# Reading mutations in a minibinder against a Micromonospora integrase

The target is a Micromonospora tyrosine-type recombinase/integrase, possibly a single domain of it: MPEADPHILTVEEVDRLASNCGLADRVLVLLLAYGGLRIGEALPLGRRHIDLTNGRVVIADAVSELPGGPVIDTPKNHQRRALLVPAFVAELVGEHLATLPDDPDAFAFPGRQAHTAHRQQSYYGFRRRFVQAVAAAGLADVTPHNLRATHASWVADSHGVLVAARRLGHANANVTTRHYARAIDSRDAEVAAHLDNLGRIGSGTQRARKRREDGK

The starting design is a 71-residue minibinder: DIEERFMKNFSKRQIVRIIMMVQKAADNGDSDDEAVDKVVKKIRKYFPDYKGFDEDELVEFIRAIIEELKQ

Computed backbone of the complex, before any changes:
């Protein structure tokens, strides 16, 4: 079955979608679009994985559905990676975390009921609210996967395909946590700064164009 | 220069789709050779208007994407 081209959103469309979300879901939407995270990587994030001062998010192993640990075919050694997110995203993450208990082991996106607050938010609960936010934003056929594809498209436009591929990473690379912190590429900082400009003015291309026109 | 050649033959949307195909193959645990084979087959199937592209250049670029995914 042929796959259609990925649905790529504009900065304005992502902003509109995010604006139709509550704070926690808004942060998730922005992490996917501006950070390039998979939803399965974002939902299990703990407070300890987020360094607000540096805008750094450490993506831990998201493969937890297999029980029992060391099965020969178990993919428990998926790549751990770190990404820099735009400053405006980090600011919103900070607003969100301020509403939560100050426990480094707590989930950044806990369950939304009192009896589930000690667990990560479920994908299906997020997905249901996401579909509602898409409709409220006047958009159609948008999935969480499309936000990650959108991230890849934005990065490819500004920094090339290979940098976009690096931002997305893949699940089977082996990296120690110690080396992981040292391996953040300077290109990652450039991407984060570029995306920060893009997201803050809603039309980073418009802002860059206006600046050049003004200098004439 | 290999990225430049690839960008001349594919649109931005097609390039994003190719990156995502490679990532999916890697997520499934495919070897590099398996990932290349799967992506080349999908490109031939899904991009039927693509003609005359040097398959060796395509393979070279897919391998470069794989290497970047490994970091």
């Amino acid at each position: 079955m042929p796959e259609a081209d990925p649905h790529i959103l504009t900065v304005e469309e992502v902003d509109r979608l995010a604006s139709n979300c509550g704070l926690a879901d808004r942060v998730l939407v922005l992490l996917l679009a501006y950070g390039g995270l998979r939803i399965g990587e974002a939902l299990p994030l703990g407070r300890r994985h987020i360094d607000l001062t540096n805008g750094r998010v450490v993506i831990a192993d998201a493969v937890s559905e297999l029980p029992g640990g060391p099965v020969i075919d178990t993919p428990k050694n998926h790549q751990r990676r770190a990404l820099l997110v735009p400053a405006f995203v980090a600011e919103l993450v900070g607003e969100h975390l301020a509403t939560l208990p100050d426990d480094p082991d707590a989930f950044a996106f806990p369950g939304r009921q009192a009896h589930t607050a000690h667990r990560q938010q479920s994908y299906y609960g997020f997905r249901r609210r996401f579909v509602q936010a898409v409709a409220a934003a006047g958009l159609a056929d948008v999935t969480p996967h499309n936000l990650r594809a959108t991230h890849a498209s934005w990065v490819a436009d500004s920094h090339g395909v290979l940098v976009a591929a690096r931002r997305l990473g893949h699940a089977n690379a082996n990296v120690t946590t110690r080396h992981y912190a040292r391996a953040i590429d300077s290109r990652d900082a450039e991407v984060a700064a570029h995306l920060d400009n893009l997201g803050r003015i809603g039309s980073g291309t418009q802002r860059a164009r206006k600046r050049r026109e003004d200098g004439k | 220069d290999i990225e430049e050649r690839f960008m001349k033959n594919f649109s931005k949307r097609q390039i994003v789709r190719i990156i995502m195909m490679v990532q999916k193959a890697a997520d499934n645990g495919d070897s590099d050779d398996e990932a290349v084979d799967k992506v080349v087959k999908k490109i031939r199937k899904y991009f039927p208007d693509y003609k005359g592209f040097d398959e060796d250049e395509l393979v070279e670029f897919i391998r470069a994407i794989i290497e970047e995914l490994k970091q």

The site spans the target's helical surface from His145 to Gly169, the following loop, the N-terminal loop and Arg38. The binder meets it mainly through helices 2 and 4.

All structures and binding changes here are a model's predictions, not experimental observations. Each candidate mutates the reference, the best binder so far, and is compared with it.

## Candidate 1

What do p.Ile19His, p.Ala64Trp and p.Lys70Met do together?

Computed binding goes down sharply. Originally, Ile19 lies against target Val161 and Ala165, Ala64 meets target Leu162, and Lys70 only grazes the target. Added polarity or bulk may disrupt this nonpolar patch, but the candidate cannot be placed reliably, so the cause is uncertain.

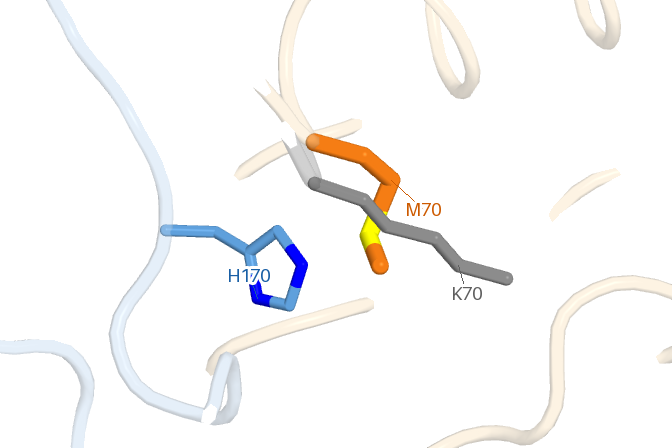
p.Lys70Met near target His170, overlaid on the reference pose, with the old side chain gray, the new one orange and target residues blue. Dashes in these pictures mark polar contacts in a single prediction; the discussion ignores those that don't recur across predictions.

## Candidate 2

How does p.Met20Phe, in helix 2, fare?

It is predicted to bind better and becomes the reference. Methionine touches target His145 and Ala149; phenylalanine keeps both and adds Arg148 and Leu168. The broad, rigid ring probably fills this hollow more completely.

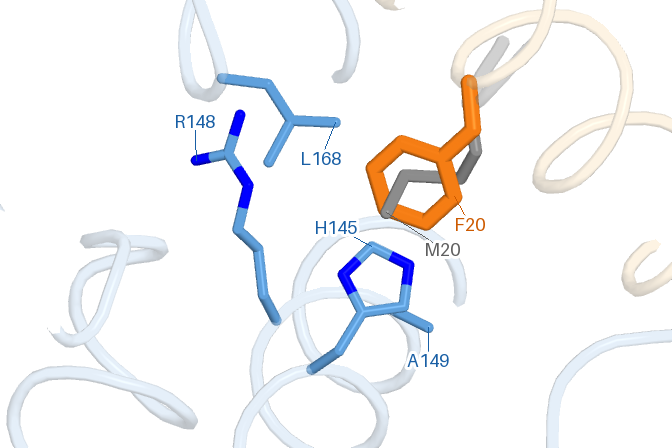
p.Met20Phe with target His145, Arg148, Ala149 and Leu168.

## Candidate 3

What follows from lengthening an acidic side chain with p.Asp27Glu?

The modelled interaction gets stronger, and the mutation is kept. Both acids form a salt bridge with target Arg38, while glutamate gives up the contacts with target Ala171. Extra reach may ease the pairing, though the contacts alone do not explain the gain.

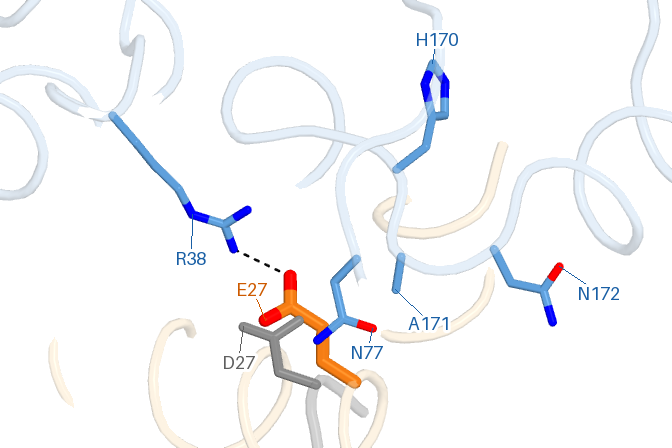
p.Asp27Glu with target Arg38, His170 and Ala171.

## Candidate 4

What is the joint effect of p.Gln23Glu, p.Asp54Pro and p.Glu68Ala?

The predicted effect is positive, and all three enter the reference. At position 23, a hydrogen bond to target Arg148 gives way to salt bridges with target Arg38 and Arg148. Loop position 54 has no lasting target contact either way. Ala68 retains target Leu162 but drops glutamate's contacts with Arg166 and Arg187. The new charge pairing is a plausible contributor, though it is not tested alone.

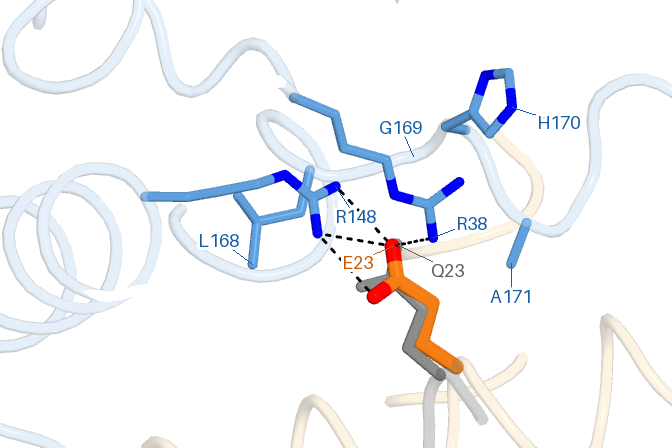
p.Gln23Glu with target Arg38 and Arg148.

## Candidate 5

How do p.Lys12Thr, p.Phe53Ile and p.Leu69Gln affect the complex?

Computed binding goes down. Thr12 trades lysine's salt bridge with target Asp157 for a hydrogen bond. Gln69 keeps leucine's contact with target Ala165 and adds a backbone hydrogen bond to His170. Position 53 stays off the interface. The lost charge pair or altered packing within the binder could be responsible.

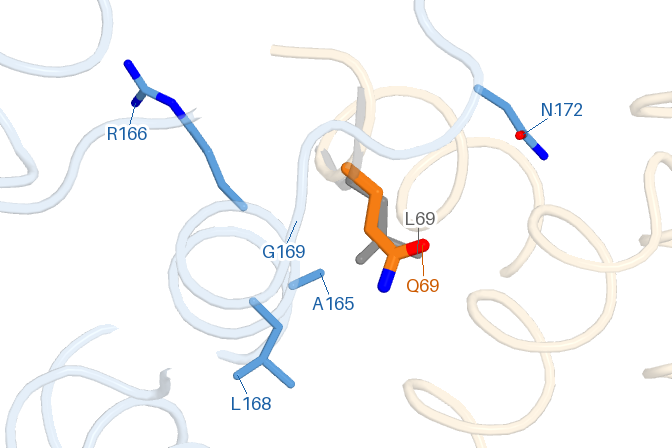
p.Leu69Gln with target Ala165, Arg166 and Gly169.

## Candidate 6

What happens when p.Ile15Arg puts a charge in helix 2?

Computed binding is essentially unchanged, so the reference stands. Both residues lean on target Val161. Arginine's hydrocarbon stem can probably stand in for isoleucine while its charged tip stays exposed.

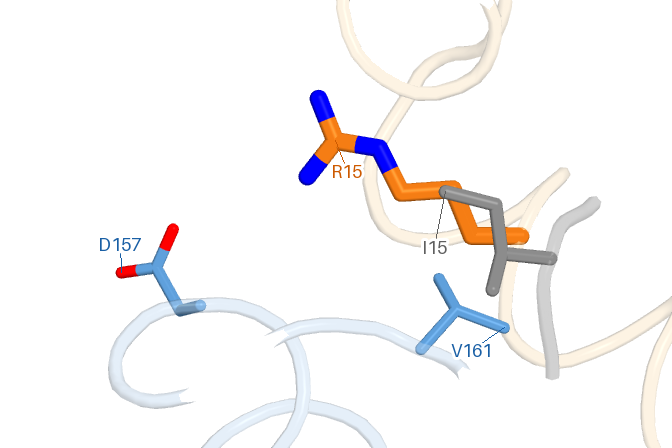
p.Ile15Arg with target Asp157 and Val161.

## Candidate 7

And when p.Arg17Gln takes a charge away?

The predicted effect is neutral, and the mutation is not kept. Arginine forms a salt bridge with target Asp5, hydrogen-bonds to the target's Glu3 backbone and touches Pro6. Glutamine retains only Pro6, suggesting that these polar links add little net benefit.

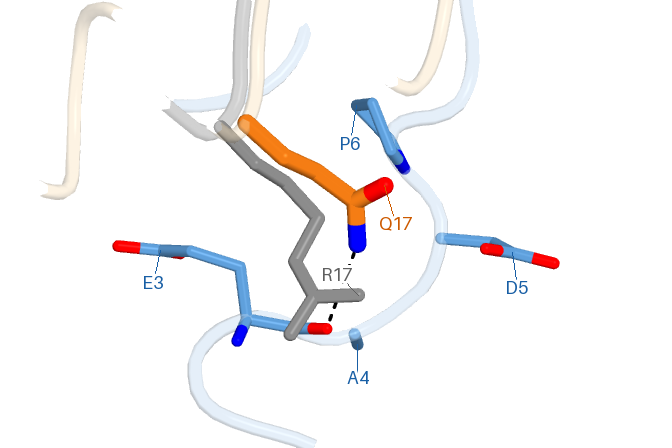
p.Arg17Gln with target Glu3, Asp5 and Pro6.

## Candidate 8

How does the combination p.Arg17Met, p.Phe61Arg and p.Ala68Leu perform?

It is predicted to bind far worse. In the reference, Phe61 covers target Val161 and Leu162, and Ala68 touches Leu162. No dependable pose emerges to show the new contacts. Since Arg17 is replaceable by glutamine, suspicion falls more on charge at 61 or crowding at 68.

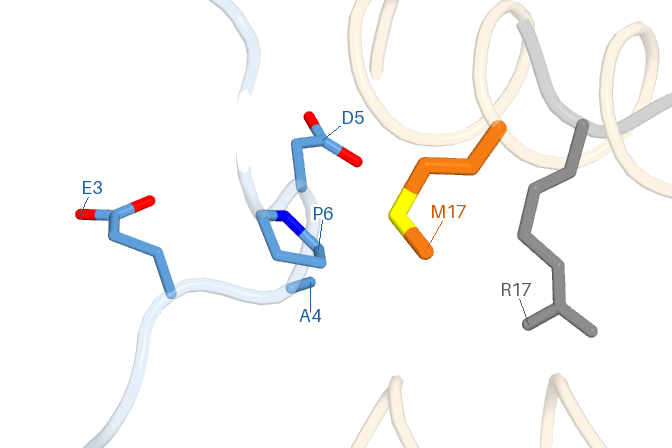
p.Arg17Met with target Glu3, Asp5 and Pro6.

## Candidate 9

What does an aromatic ring do in p.Glu23Tyr?

The modelled interaction holds about level, and Glu23 stays. Tyrosine replaces the salt bridges to target Arg38 and Arg148 with hydrogen bonds, and rests against both arginines and target His170. Those contacts apparently make up for the missing charge.

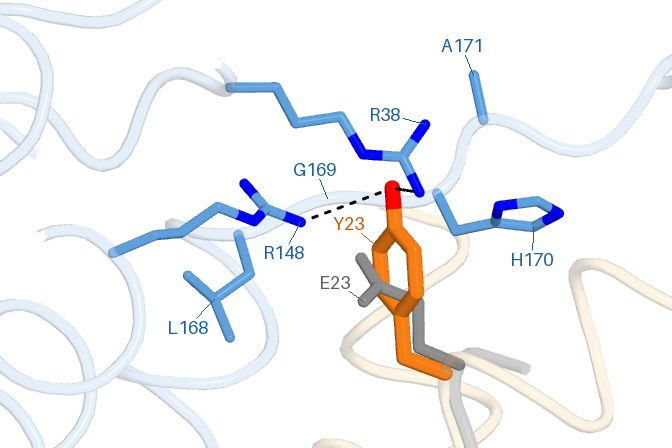
p.Glu23Tyr with target Arg38, Arg148 and His170.

## Candidate 10

What comes of p.Lys70Leu, at the end of helix 4?

Computed binding hardly moves, leaving the reference in place. Lysine touches target Val175, whereas leucine only brushes His170 and Asn172. This peripheral position seems to contribute little.

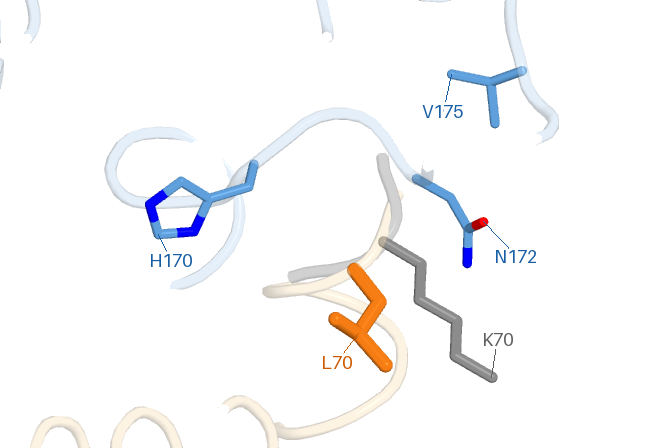
p.Lys70Leu with target His170, Asn172 and Val175.

## Candidate 11

What results from the three aromatic mutations p.Glu23Trp, p.Ile65Phe and p.Ile66Tyr?

The set is computed to be unfavorable. Trp23 lies against target Arg38 and Leu168 without glutamate's salt bridges or tyrosine's hydrogen bonds. Phe65 extends isoleucine's contact with target Val161 to Leu162 and Ala165, while position 66 remains off the interface. Lost polar pairing or excess bulk may outweigh the added packing.

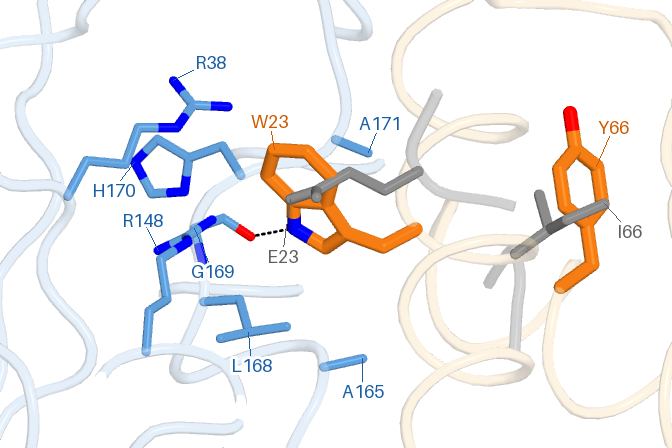
p.Glu23Trp and p.Ile66Tyr with target Arg38, Arg148, Ala165 and Leu168.

## Candidate 12

How does p.Glu23Tyr behave alongside p.Arg17Tyr and p.Leu69Val?

This candidate is predicted to bind about as well as the reference, which stays. Tyr17 exchanges arginine's polar links for packing on target Pro2, Ala4 and Pro6. Tyr23 hydrogen-bonds to target Arg38 but loses Arg148. Val69 leaves target Ala165 and makes a backbone hydrogen bond to His170. Gains and losses may cancel.

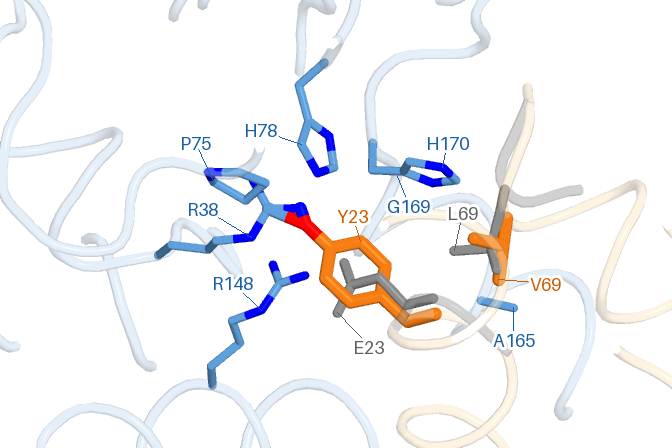
p.Glu23Tyr and p.Leu69Val with target Arg38, Arg148, Ala165 and His170.

## Candidate 13

What happens at the binder's C-terminus with p.Leu69Ser, p.Lys70Leu and p.Gln71Asp?

The modelled interaction gets weaker. Ser69 still touches target Ala165 and adds a backbone hydrogen bond to His170. Leu70 loses target Val175, and Asp71 loses glutamine's contact with target Arg166. Because p.Lys70Leu is neutral alone, the other two are likelier causes.

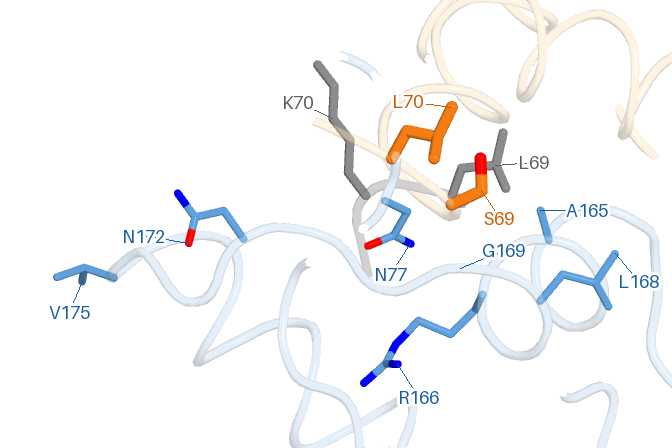
p.Leu69Ser and p.Lys70Leu with target Ala165, Arg166 and Val175.

## Candidate 14

How does exchanging one ring for another in p.Phe20His turn out?

The predicted effect is strongly negative. Phenylalanine contacts target His145, Arg148, Ala149 and Leu168, while histidine scarcely reaches His145. Since methionine also outperforms it in packing here, the hollow seems to need nonpolar bulk more than a ring as such.

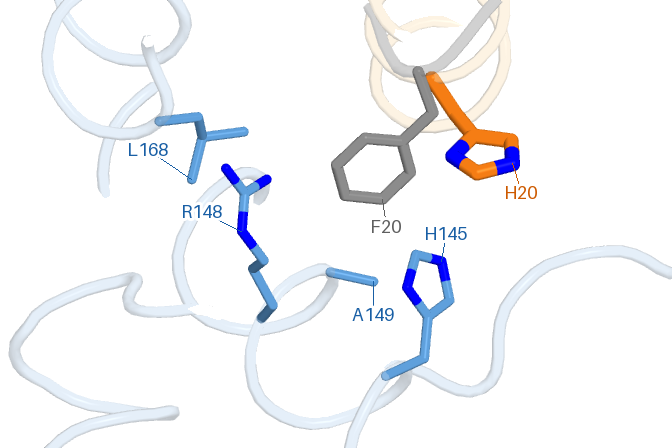
p.Phe20His with target His145, Arg148, Ala149 and Leu168.

## Candidate 15

What do p.Phe6Lys, p.Tyr46Ile and p.Phe61Trp do as a set?

Computed binding goes down steeply. Position 6 loses target Val161, position 46 loses target Pro2, and Trp61 keeps target Val161 but not Leu162. Thinner hydrophobic coverage is a likely reason, though no single mutation can be blamed.

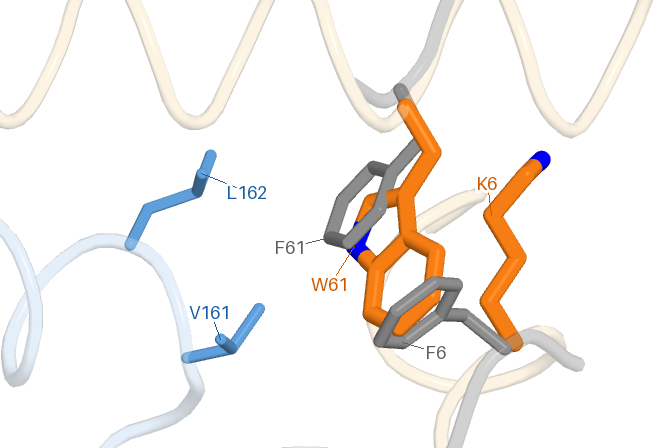
p.Phe61Trp and p.Phe6Lys with target Val161 and Leu162.

## Candidate 16

How does helix 2 respond to p.Arg17Lys, p.Ile19Glu and p.Glu27Tyr?

The combination is computed to be highly unfavorable, and its position on the target is unresolved. Lys17 preserves the positive charge, but Glu19 puts an acid where isoleucine meets target Val161, and Tyr27 removes the acid paired with target Arg38. Either of the last two could account for the drop.

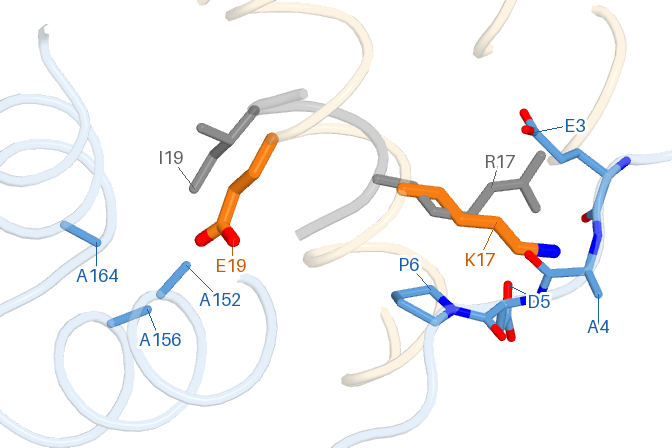
p.Arg17Lys and p.Ile19Glu, overlaid on the reference pose, with target Asp5, Pro6, Ala152, Ala156 and Ala164.

## Candidate 17

What is the effect of p.Met7Asp, in helix 1?

It is predicted to bind much worse. Methionine rests on target Val161, while aspartate makes no persistent contact. Binder Phe6 and Ile65 lose Val161 too, suggesting that the short, charged side chain unsettles the whole cluster.

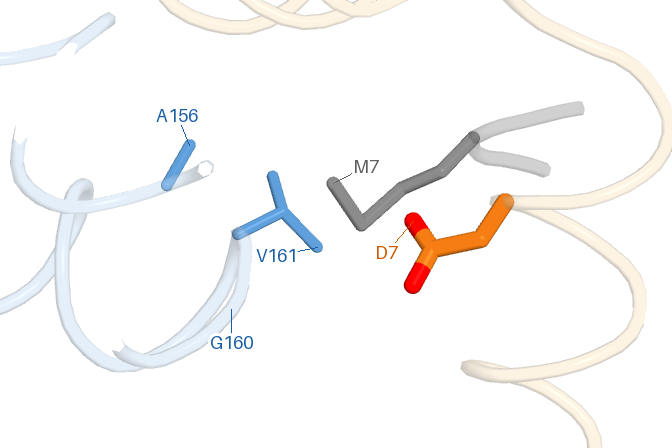
p.Met7Asp with target Ala156, Gly160 and Val161.

## The final design and what the target favors

The best design is candidate 4, carrying p.Met20Phe, p.Gln23Glu, p.Asp27Glu, p.Asp54Pro and p.Glu68Ala. It is predicted to bind far better than the start, with a confidently modelled interface.

Its sequence is: DIEERFMKNFSKRQIVRIIFMVEKAAENGDSDDEAVDKVVKKIRKYFPDYKGFPEDELVEFIRAIIEALKQ

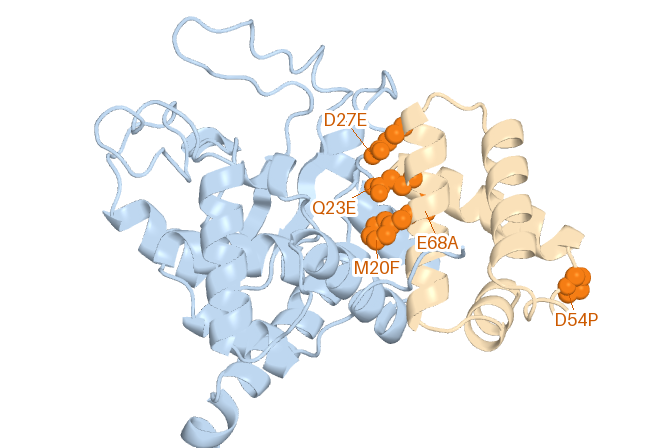
The final complex, with the target pale blue, the binder pale orange and side chains that differ from the start as orange spheres.

The predictions favor two hydrophobic anchors. Binder Phe20 fills the hollow formed by target His145, Arg148, Ala149 and Leu168, with binder Val16 packing nearby. Binder Phe6, Met7, Ile19, Phe61 and Ile65 surround target Val161, while small alanines at 64 and 68 meet target Leu162. The single-mutation evidence is clearest for positions 7 and 20.

Beside these anchors, target Arg38 and Arg148 favor polar partners: glutamate at binder position 27, and glutamate or tyrosine at 23. Binder Lys12 pairs with target Asp157, though its value is not isolated. Positions 15, 17 and 70 tolerate the single mutations tried.

The predictions argue against histidine at 20 and aspartate at 7. Less certainly, because the mutations come in groups, they discourage polar residues at 6, 19, 61 and 69, tryptophan at 23, and extra bulk around target Val161 and Leu162.